Designing a minibinder against Cmr5

A phenylalanine, its ring covered by the starting binder's third helix, is the landmark of this site on Cmr5, a CRISPR type III-B/RAMP module-associated protein from Campylobacterota. The binder has 80 residues. All structures and outcomes here are computed predictions, not laboratory measurements.

Target sequence: MSKQIDTYIPLAIKAIEALNIANNDGEVAKQFNGYIASFGASMRQAGLLATVLFYANANSKAEKEREKVVTAIEKIIGCSIINNNRVEKSTRAKVENAAVALKLAIRTYKLV

Starting binder: NEEAEEIEAATSYIRDLYEKFAKNPDPAVIAATTPEEFEFLIGMLETILKYANLSPEIQRLARFLIRLLKRLLAAKKAAQ

Modelled complex:
Amino acid sequence: MSKQIDTYIPLAIKAIEALNIANNDGEVAKQFNGYIASFGASMRQAGLLATVLFYANANSKAEKEREKVVTAIEKIIGCSIINNNRVEKSTRAKVENAAVALKLAIRTYKLV
Amino acid sequence: NEEAEEIEAATSYIRDLYEKFAKNPDPAVIAATTPEEFEFLIGMLETILKYANLSPEIQRLARFLIRLLKRLLAAKKAAQ
Repeated sequence: MSKQIDTYIPLAIKAIEALNIANNDGEVAKQFNGYIASFGASMRQAGLLATVLFYANANSKAEKEREKVVTAIEKIIGCSIINNNRVEKSTRAKVENAAVALKLAIRTYKLV
Repeated sequence: NEEAEEIEAATSYIRDLYEKFAKNPDPAVIAATTPEEFEFLIGMLETILKYANLSPEIQRLARFLIRLLKRLLAAKKAAQ
């Protein structure tokens, strides 16, 4: 487990609270957990840029919940993922670790 | 550079999906793929086509895959 991932876990919990990803009963939708898993898989399979652009282009209610994955990661790493339609190499590593931390933080909540 | 790496990743993704759904389709894989998963794949391919500077060959594969996946999605929904 990366030291950065451990540092990111408390930040992920704060992001979950700030974005209302968990309800007042400490419950997170099973679908949201699926969005995090799909983000990680798609980032590895299709690349980070395409994945973030797809998640961030939310036009429906369900797509707006996907966008929260991107917003949470940005809160964790403290910067935007994409600048000028590009992802820097140093940012890529932080995003990978933040996505893992977010996935681990979600496990502390009840999935409904 | 980072742009070339992203184009290579997108190209590999498209080729892998072509192998999985078009060249060597497995009925069991298709049956196990949910409508939501088909919609995700279609959305990813449409995003890649919009923003990645793909070769004409890869663009044609992506457009073919989108048509194929939409037909599979429609068939899946009709069976529900």

That landmark is Phe54. The binder's first helix lies along the target's Gln45 to Leu49 and reaches Arg92. Below, mutated residues belong to the binder and their contact partners to the target. Each variant is built on the running best and compared with it.

Variant 1. E6I replaces a first-helix glutamate that hydrogen-bonds to the backbone of Leu48 and Leu49, rests on Leu49 and forms a salt bridge with Arg92. Predicted binding is greatly impaired. No reliable complex emerges, probably because isoleucine cannot satisfy the target's backbone groups.

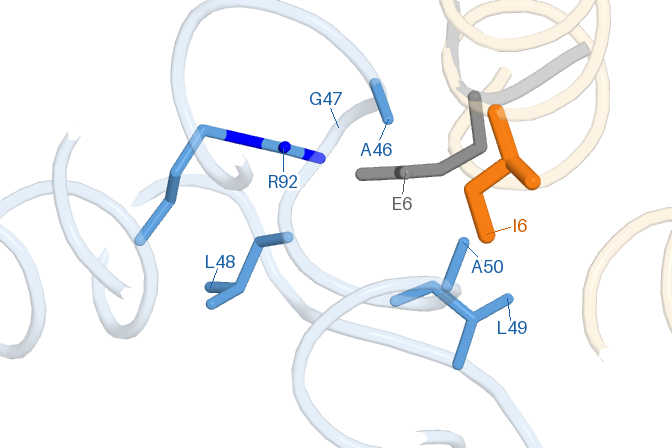
E6I overlaid on the earlier pose near Leu48, Leu49 and Arg92, with the old side chain gray, the new one orange and target residues blue. Only one of the repeated predictions is pictured each time, with dashes for its possible hydrogen bonds; some don't hold up in repeat predictions, and the text doesn't count them.

Variant 2. E6W replaces the same glutamate, while G43M enlarges a third-helix glycine that grazes Phe54. With both in place, the target is predicted to be engaged far worse. The binder's placement becomes uncertain. Losing Glu6's hydrogen bonds could suffice, though methionine may contribute.

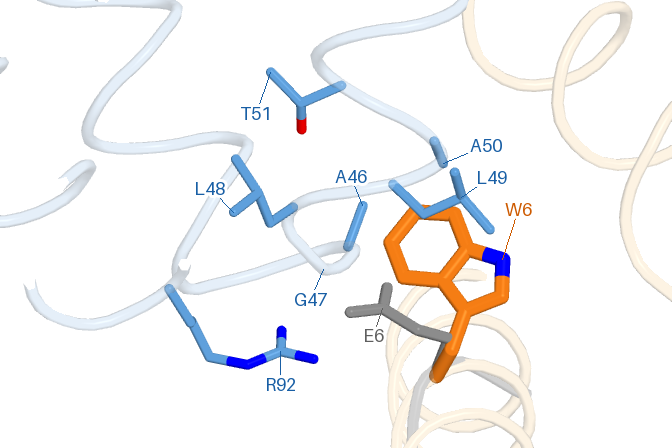
E6W overlaid on the earlier pose near Leu48, Leu49 and Arg92.

Variant 3. A9E adds a charge where a first-helix alanine skims Gln45, Ala46 and Gly47. The predicted effect on binding is detrimental. Glu9 contacts Gly47 and pairs with Arg92, but Glu6 loses its backbone hydrogen bonds and Glu2 its salt bridge to Arg86. The new ion pair seems to cost more than it brings.

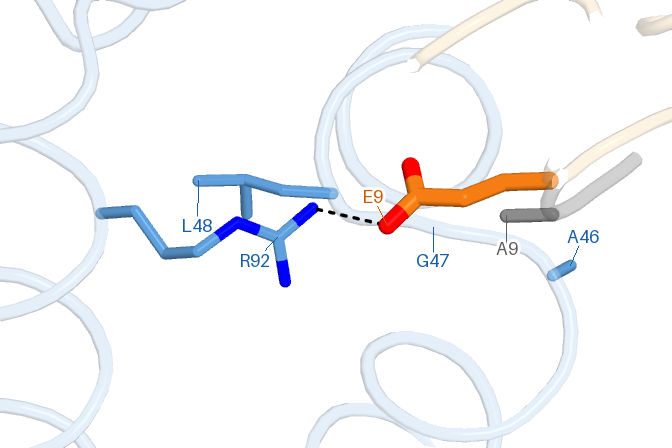
A9E beside Ala46, Gly47 and Arg92.

Variant 4. E2L removes the first-helix partner of Arg86, A9G trims the alanine near Ala46, and F40M replaces a third-helix ring lying against Ser38, Ser42, Phe54 and Tyr55. Modelled binding is severely impaired. No dependable pose remains; lost charge pairing, a floppier helix and lost aromatic packing are all possible causes.

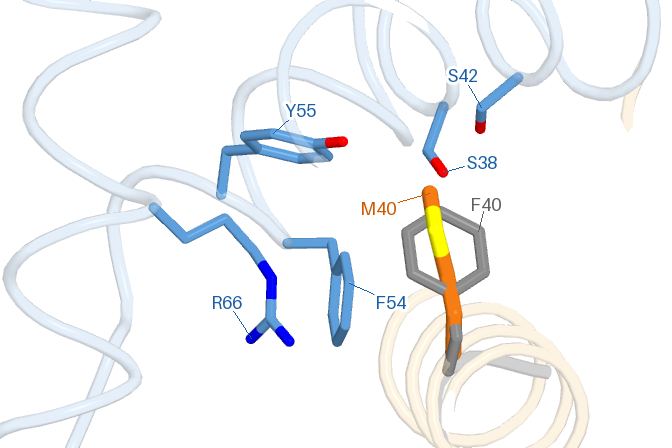
F40M beside Ser38, Ser42, Phe54 and Tyr55.

Variant 5. E5Y changes a first-helix glutamate with no lasting target contact. With it in place, the target is predicted to be engaged far better, and this becomes the running best. Tyr5 lies against Arg92, plausibly because an aromatic face suits arginine's flat, charged end. The binder's Glu2 switches from Arg86 to Arg92 and touches Lys89, while Ala9 settles on Ala46.

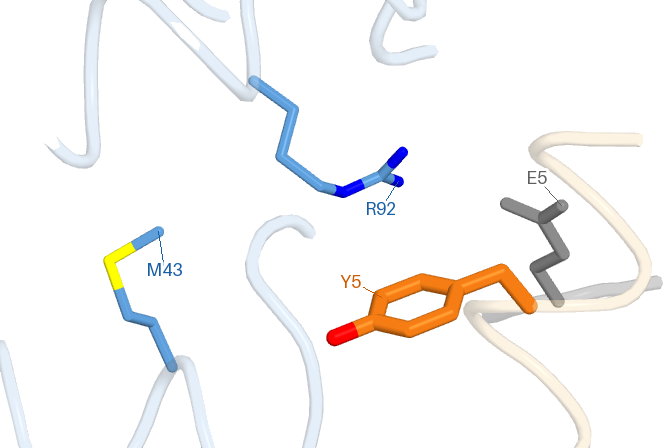
E5Y with Met43 and Arg92.

Variant 6. A9D replaces the alanine now resting on Ala46. The computed effect on binding is strongly detrimental. The complex has no convincing arrangement. Aspartate is a poor helix former and, like glutamate earlier, may bring unwelcome negative charge near the target's backbone carbonyls.

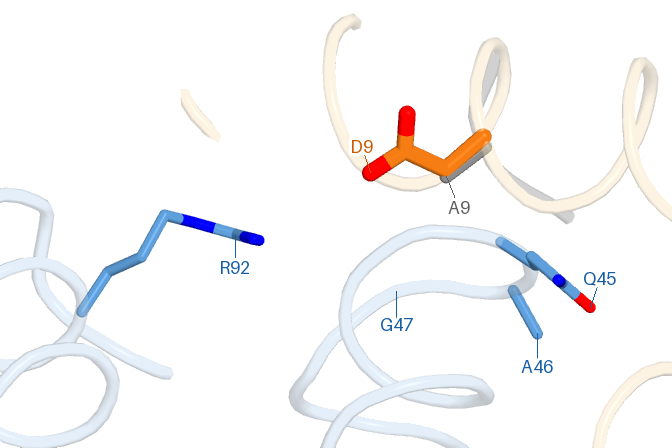
A9D beside Gln45, Ala46, Gly47 and Arg92.

Variant 7. E6Q neutralizes the glutamate that contacts Gly47, the Leu48–Leu49 backbone and Arg92. Predicted binding is preserved, and the running best stays. Gln6 gives up the salt bridge but keeps the backbone hydrogen bonds, touching Leu49 and Val87. Hydrogen bonding thus appears to matter more here than charge.

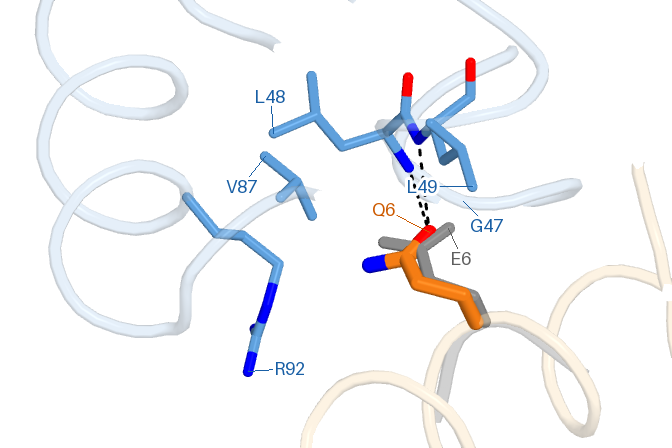
E6Q beside Leu48, Leu49, Val87 and Arg92.

Variant 8. F40Y adds a hydroxyl to the ring against Ser38, Ser42, Phe54 and Tyr55, while I48A shortens a third-helix residue resting on Ala50. The target is predicted to be engaged about as well as by the running best, which stands. Tyr40 keeps its packing and hydrogen-bonds to Ser42, Tyr55 and the Ser38 backbone; Ala48 only brushes Ala50. Gain and loss may cancel, or both may be small.

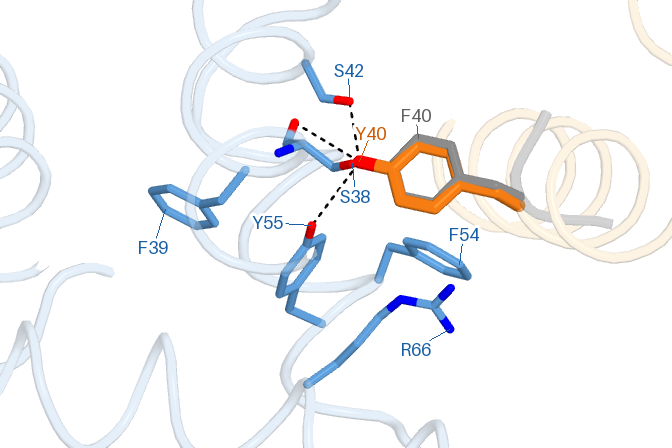
F40Y beside Ser38, Ser42, Phe54 and Tyr55.

Variant 9. E6Q again alters the partner of the Leu48–Leu49 backbone, and A9K lengthens the alanine on Ala46. The predicted effect on binding is favorable, and both mutations are kept. Gln6 behaves as before, while Lys9 lies along Gly47 and hydrogen-bonds to the backbone of Arg44. Since E6Q alone is neutral, lysine probably supplies the gain, its amine suiting a backbone carbonyl.

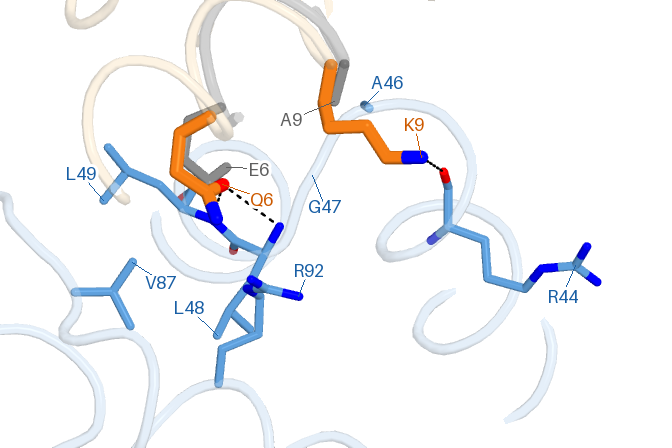
E6Q and A9K beside Arg44, Gly47, Leu48 and Leu49.

Variant 10. Y13T removes a first-helix ring covering Gln45 and Ala46, and F40R replaces the ring against Phe54 and Tyr55. Predicted binding is sharply impaired. No trustworthy pose is found, perhaps because both helices lose aromatic packing, though neither mutation is isolated.

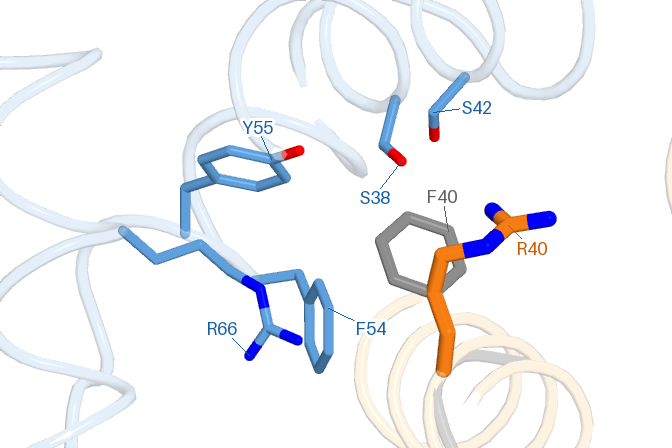
F40R overlaid on the earlier pose near Ser42, Phe54 and Tyr55.

Variant 11. K9N shortens the lysine reaching the Arg44 backbone, and F40A strips the ring from beside Phe54. With these in place, modelled engagement is far worse. The binder finds no assured position. Asparagine may fall short of the backbone, and alanine probably leaves a gap.

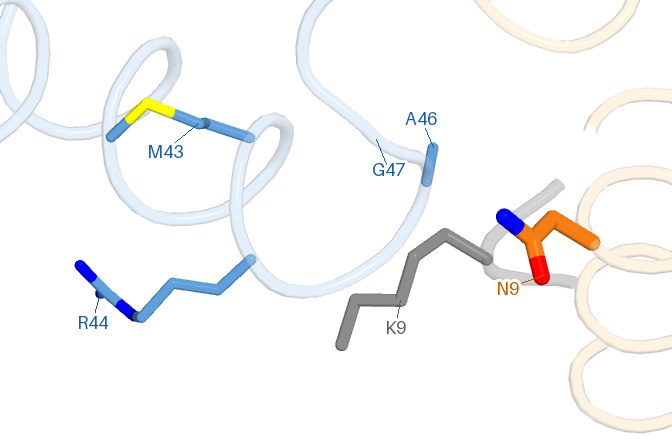
K9N beside Arg44, Ala46 and Gly47.

Variant 12. A10K enlarges a first-helix alanine that just reaches Ala46, and T47V removes the hydroxyl from a third-helix threonine against Leu53 and Phe54. The predicted effect is strongly detrimental. No credible complex forms. Valine is close to threonine in shape, so crowding by lysine is a plausible but unproven cause.

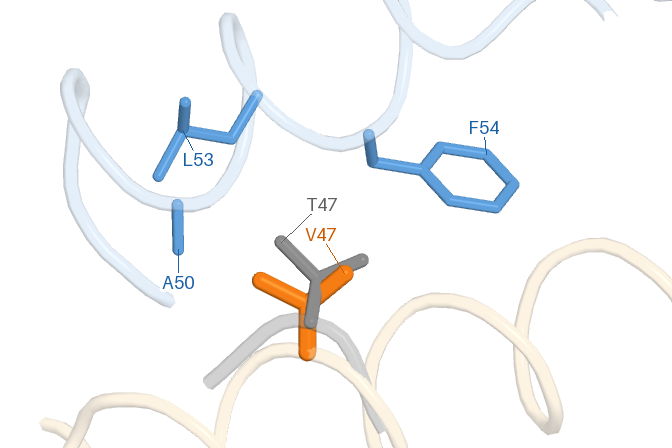
T47V beside Ala50, Leu53 and Phe54.

Variant 13. E2L replaces the glutamate now paired with Arg92 and touching Val87, Glu88 and Lys89; Y51A truncates a loop tyrosine against Leu53 and Asn85. Computed binding is heavily impaired. The pose is unresolved, and either the missing salt bridge or the missing ring could be responsible.

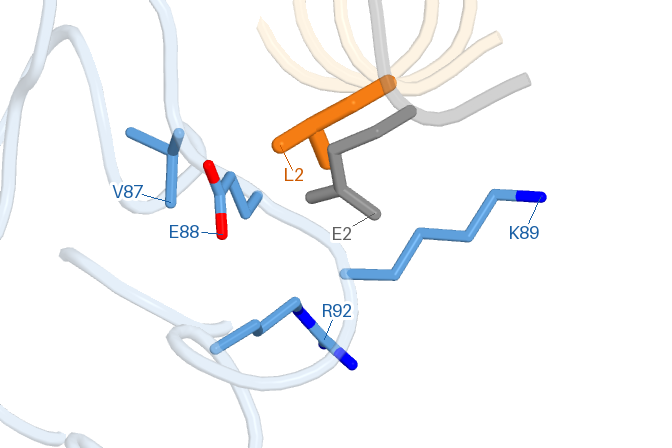
E2L beside Val87, Glu88, Lys89 and Arg92.

Variant 14. Y5V removes the ring on Arg92, and M44P replaces a third-helix methionine lying across Ala50, Thr51 and Phe54. The target is predicted to be engaged far worse. No firm placement results. Proline likely distorts the helix, and valine offers arginine no aromatic face.

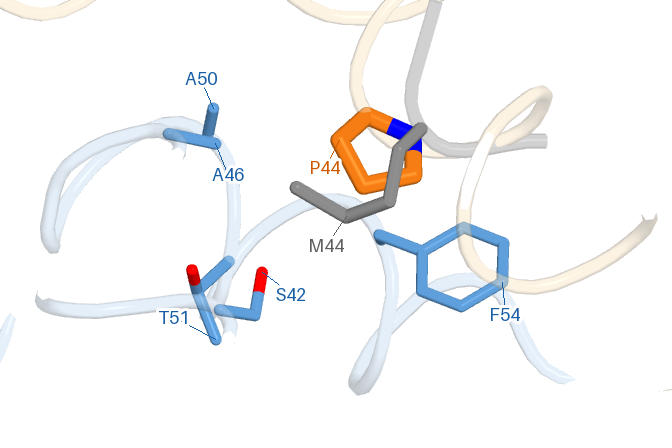
M44P beside Ala50, Thr51 and Phe54.

Variant 15. Y51F removes the hydroxyl from the tyrosine against Leu53 and Asn85. N1S, at the amino terminus, and R67P, in the fourth helix, change residues without steady target contacts. The predicted effect is favorable, and all three carry forward. Phe51 moves onto Leu49 and Ala50, and the binder's Ala10 gains a backbone-to-backbone hydrogen bond with Ala46. A nonpolar ring may suit that patch, but credit cannot be assigned; Ser1 and Pro67 remain out of contact.

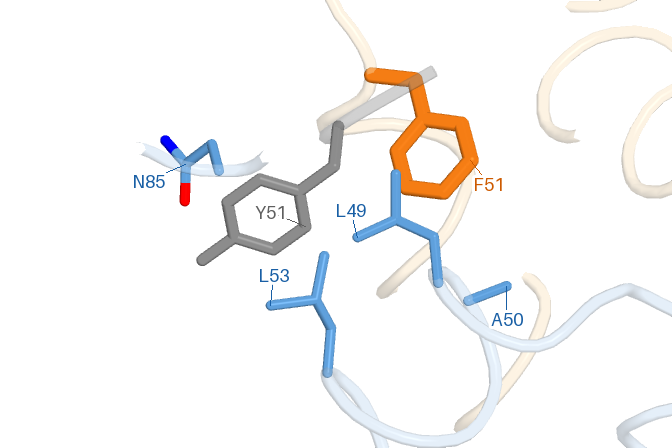
Y51F beside Leu49, Ala50, Leu53 and Asn85.

Variant 16. Y5T replaces the ring on Arg92, M44R the methionine across Ala50, Thr51 and Phe54, and F51I the ring on Leu49 and Ala50. Predicted binding is greatly impaired. No reliable pose survives. Losing both rings or burying a charge could each account for it.

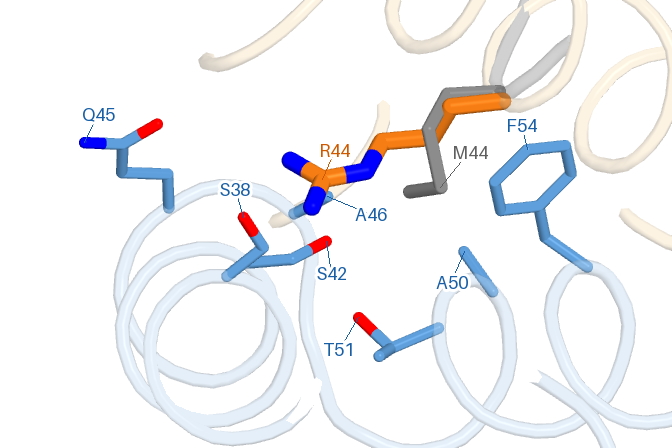
M44R overlaid on the earlier pose near Ala50, Thr51 and Phe54.

Variant 17. Q6F and K9T replace the side chains bonded to the backbone of Leu48, Leu49 and Arg44, while T47S trims the threonine on Leu53 and Phe54. Modelled engagement is far worse. The arrangement is indeterminate. As with isoleucine and tryptophan, lost hydrogen bonding at position 6 is a likely contributor.

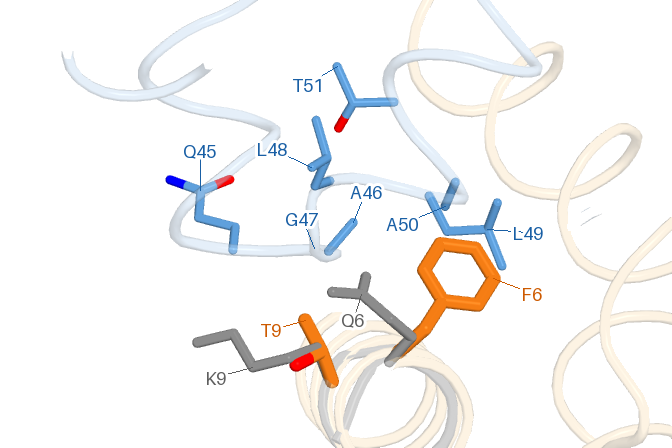
Q6F and K9T overlaid on the earlier pose near Gly47, Leu48 and Leu49.

Variant 18. Y5E and Q6E restore the starting glutamates in place of the ring on Arg92 and the amide at the Leu48–Leu49 backbone. The predicted effect is detrimental. Glu6 keeps the hydrogen bonds and regains its salt bridge, but Glu5 hardly reaches Arg92 and Ala10 loses its bond to Ala46. Variants 5 and 7 point to the missing tyrosine as the main cause.

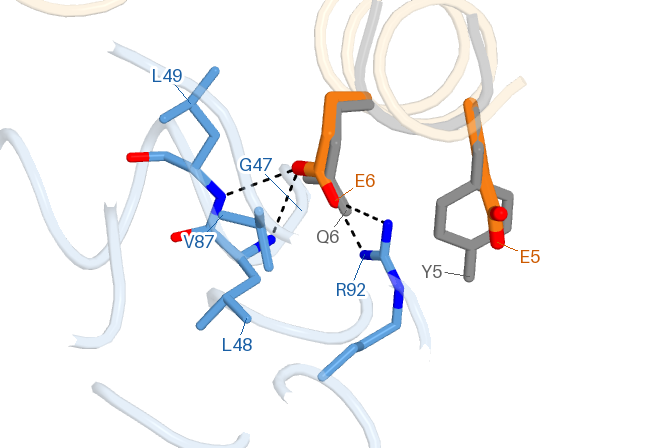
Q6E and Y5E beside Leu48, Leu49 and Arg92.

Variant 19. G43L enlarges the glycine grazing Phe54, and F51L replaces the ring on Leu49 and Ala50. Predicted binding is severely impaired. Leu43 meets Phe54 and Leu51 retains only Leu49, while the binder's Phe40 loses Ser38 and Tyr55, and its Met44 loses Thr51. Bulk at position 43 may lift the helix away, though the mutations are not separated.

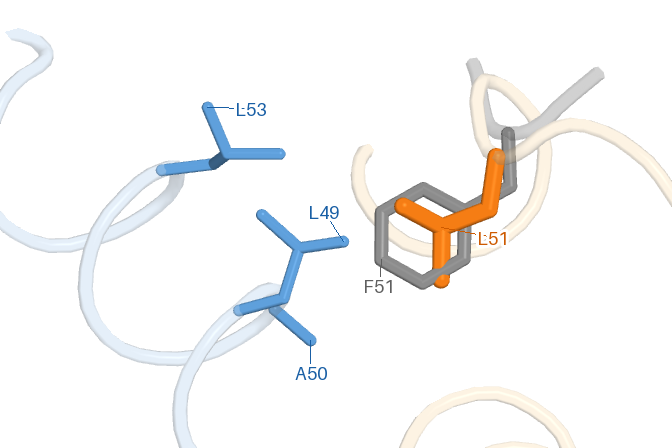
F51L beside Leu49, Ala50 and Leu53.

The overall best is variant 15, carrying N1S, E5Y, Q6 in place of the starting glutamate, A9K, Y51F and R67P. It is predicted to bind far better than the start, with a confidently modelled interface.

Final binder: SEEAYQIEKATSYIRDLYEKFAKNPDPAVIAATTPEEFEFLIGMLETILKFANLSPEIQRLARFLIPLLKRLLAAKKAAQ

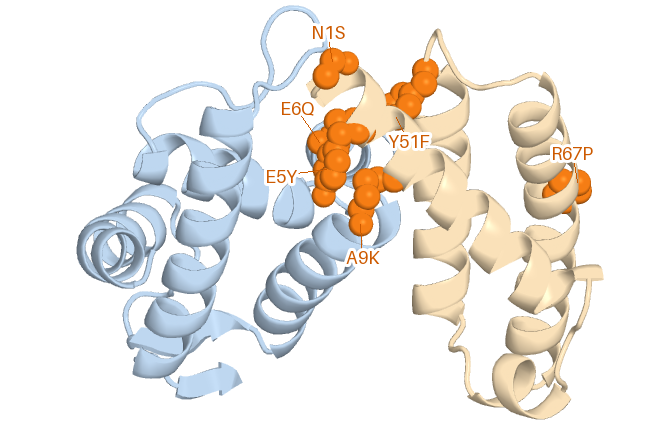
The final complex, target pale blue and binder pale orange, with side chains that differ from the start as orange spheres.

On the binder's first helix, the predictions favor tyrosine at 5 against the target's Arg92, glutamine or glutamate at 6 for the Leu48–Leu49 backbone, and lysine at 9 for the Arg44 backbone. They disfavor hydrophobic replacements at 6 and acids at 9. Glu2, small Ala10 and aromatic Tyr13 complete this face, although they are changed only alongside other mutations.

Around the target's Phe54, the predictions favor phenylalanine or tyrosine at binder position 40, glycine at 43, methionine at 44 and threonine at 47, with phenylalanine at 51 covering Leu49 and Ala50; position 48 seems more forgiving. These preferences also rest on combined mutations. They argue against removing the rings, adding bulk at 43, or putting charge or proline into this packed face.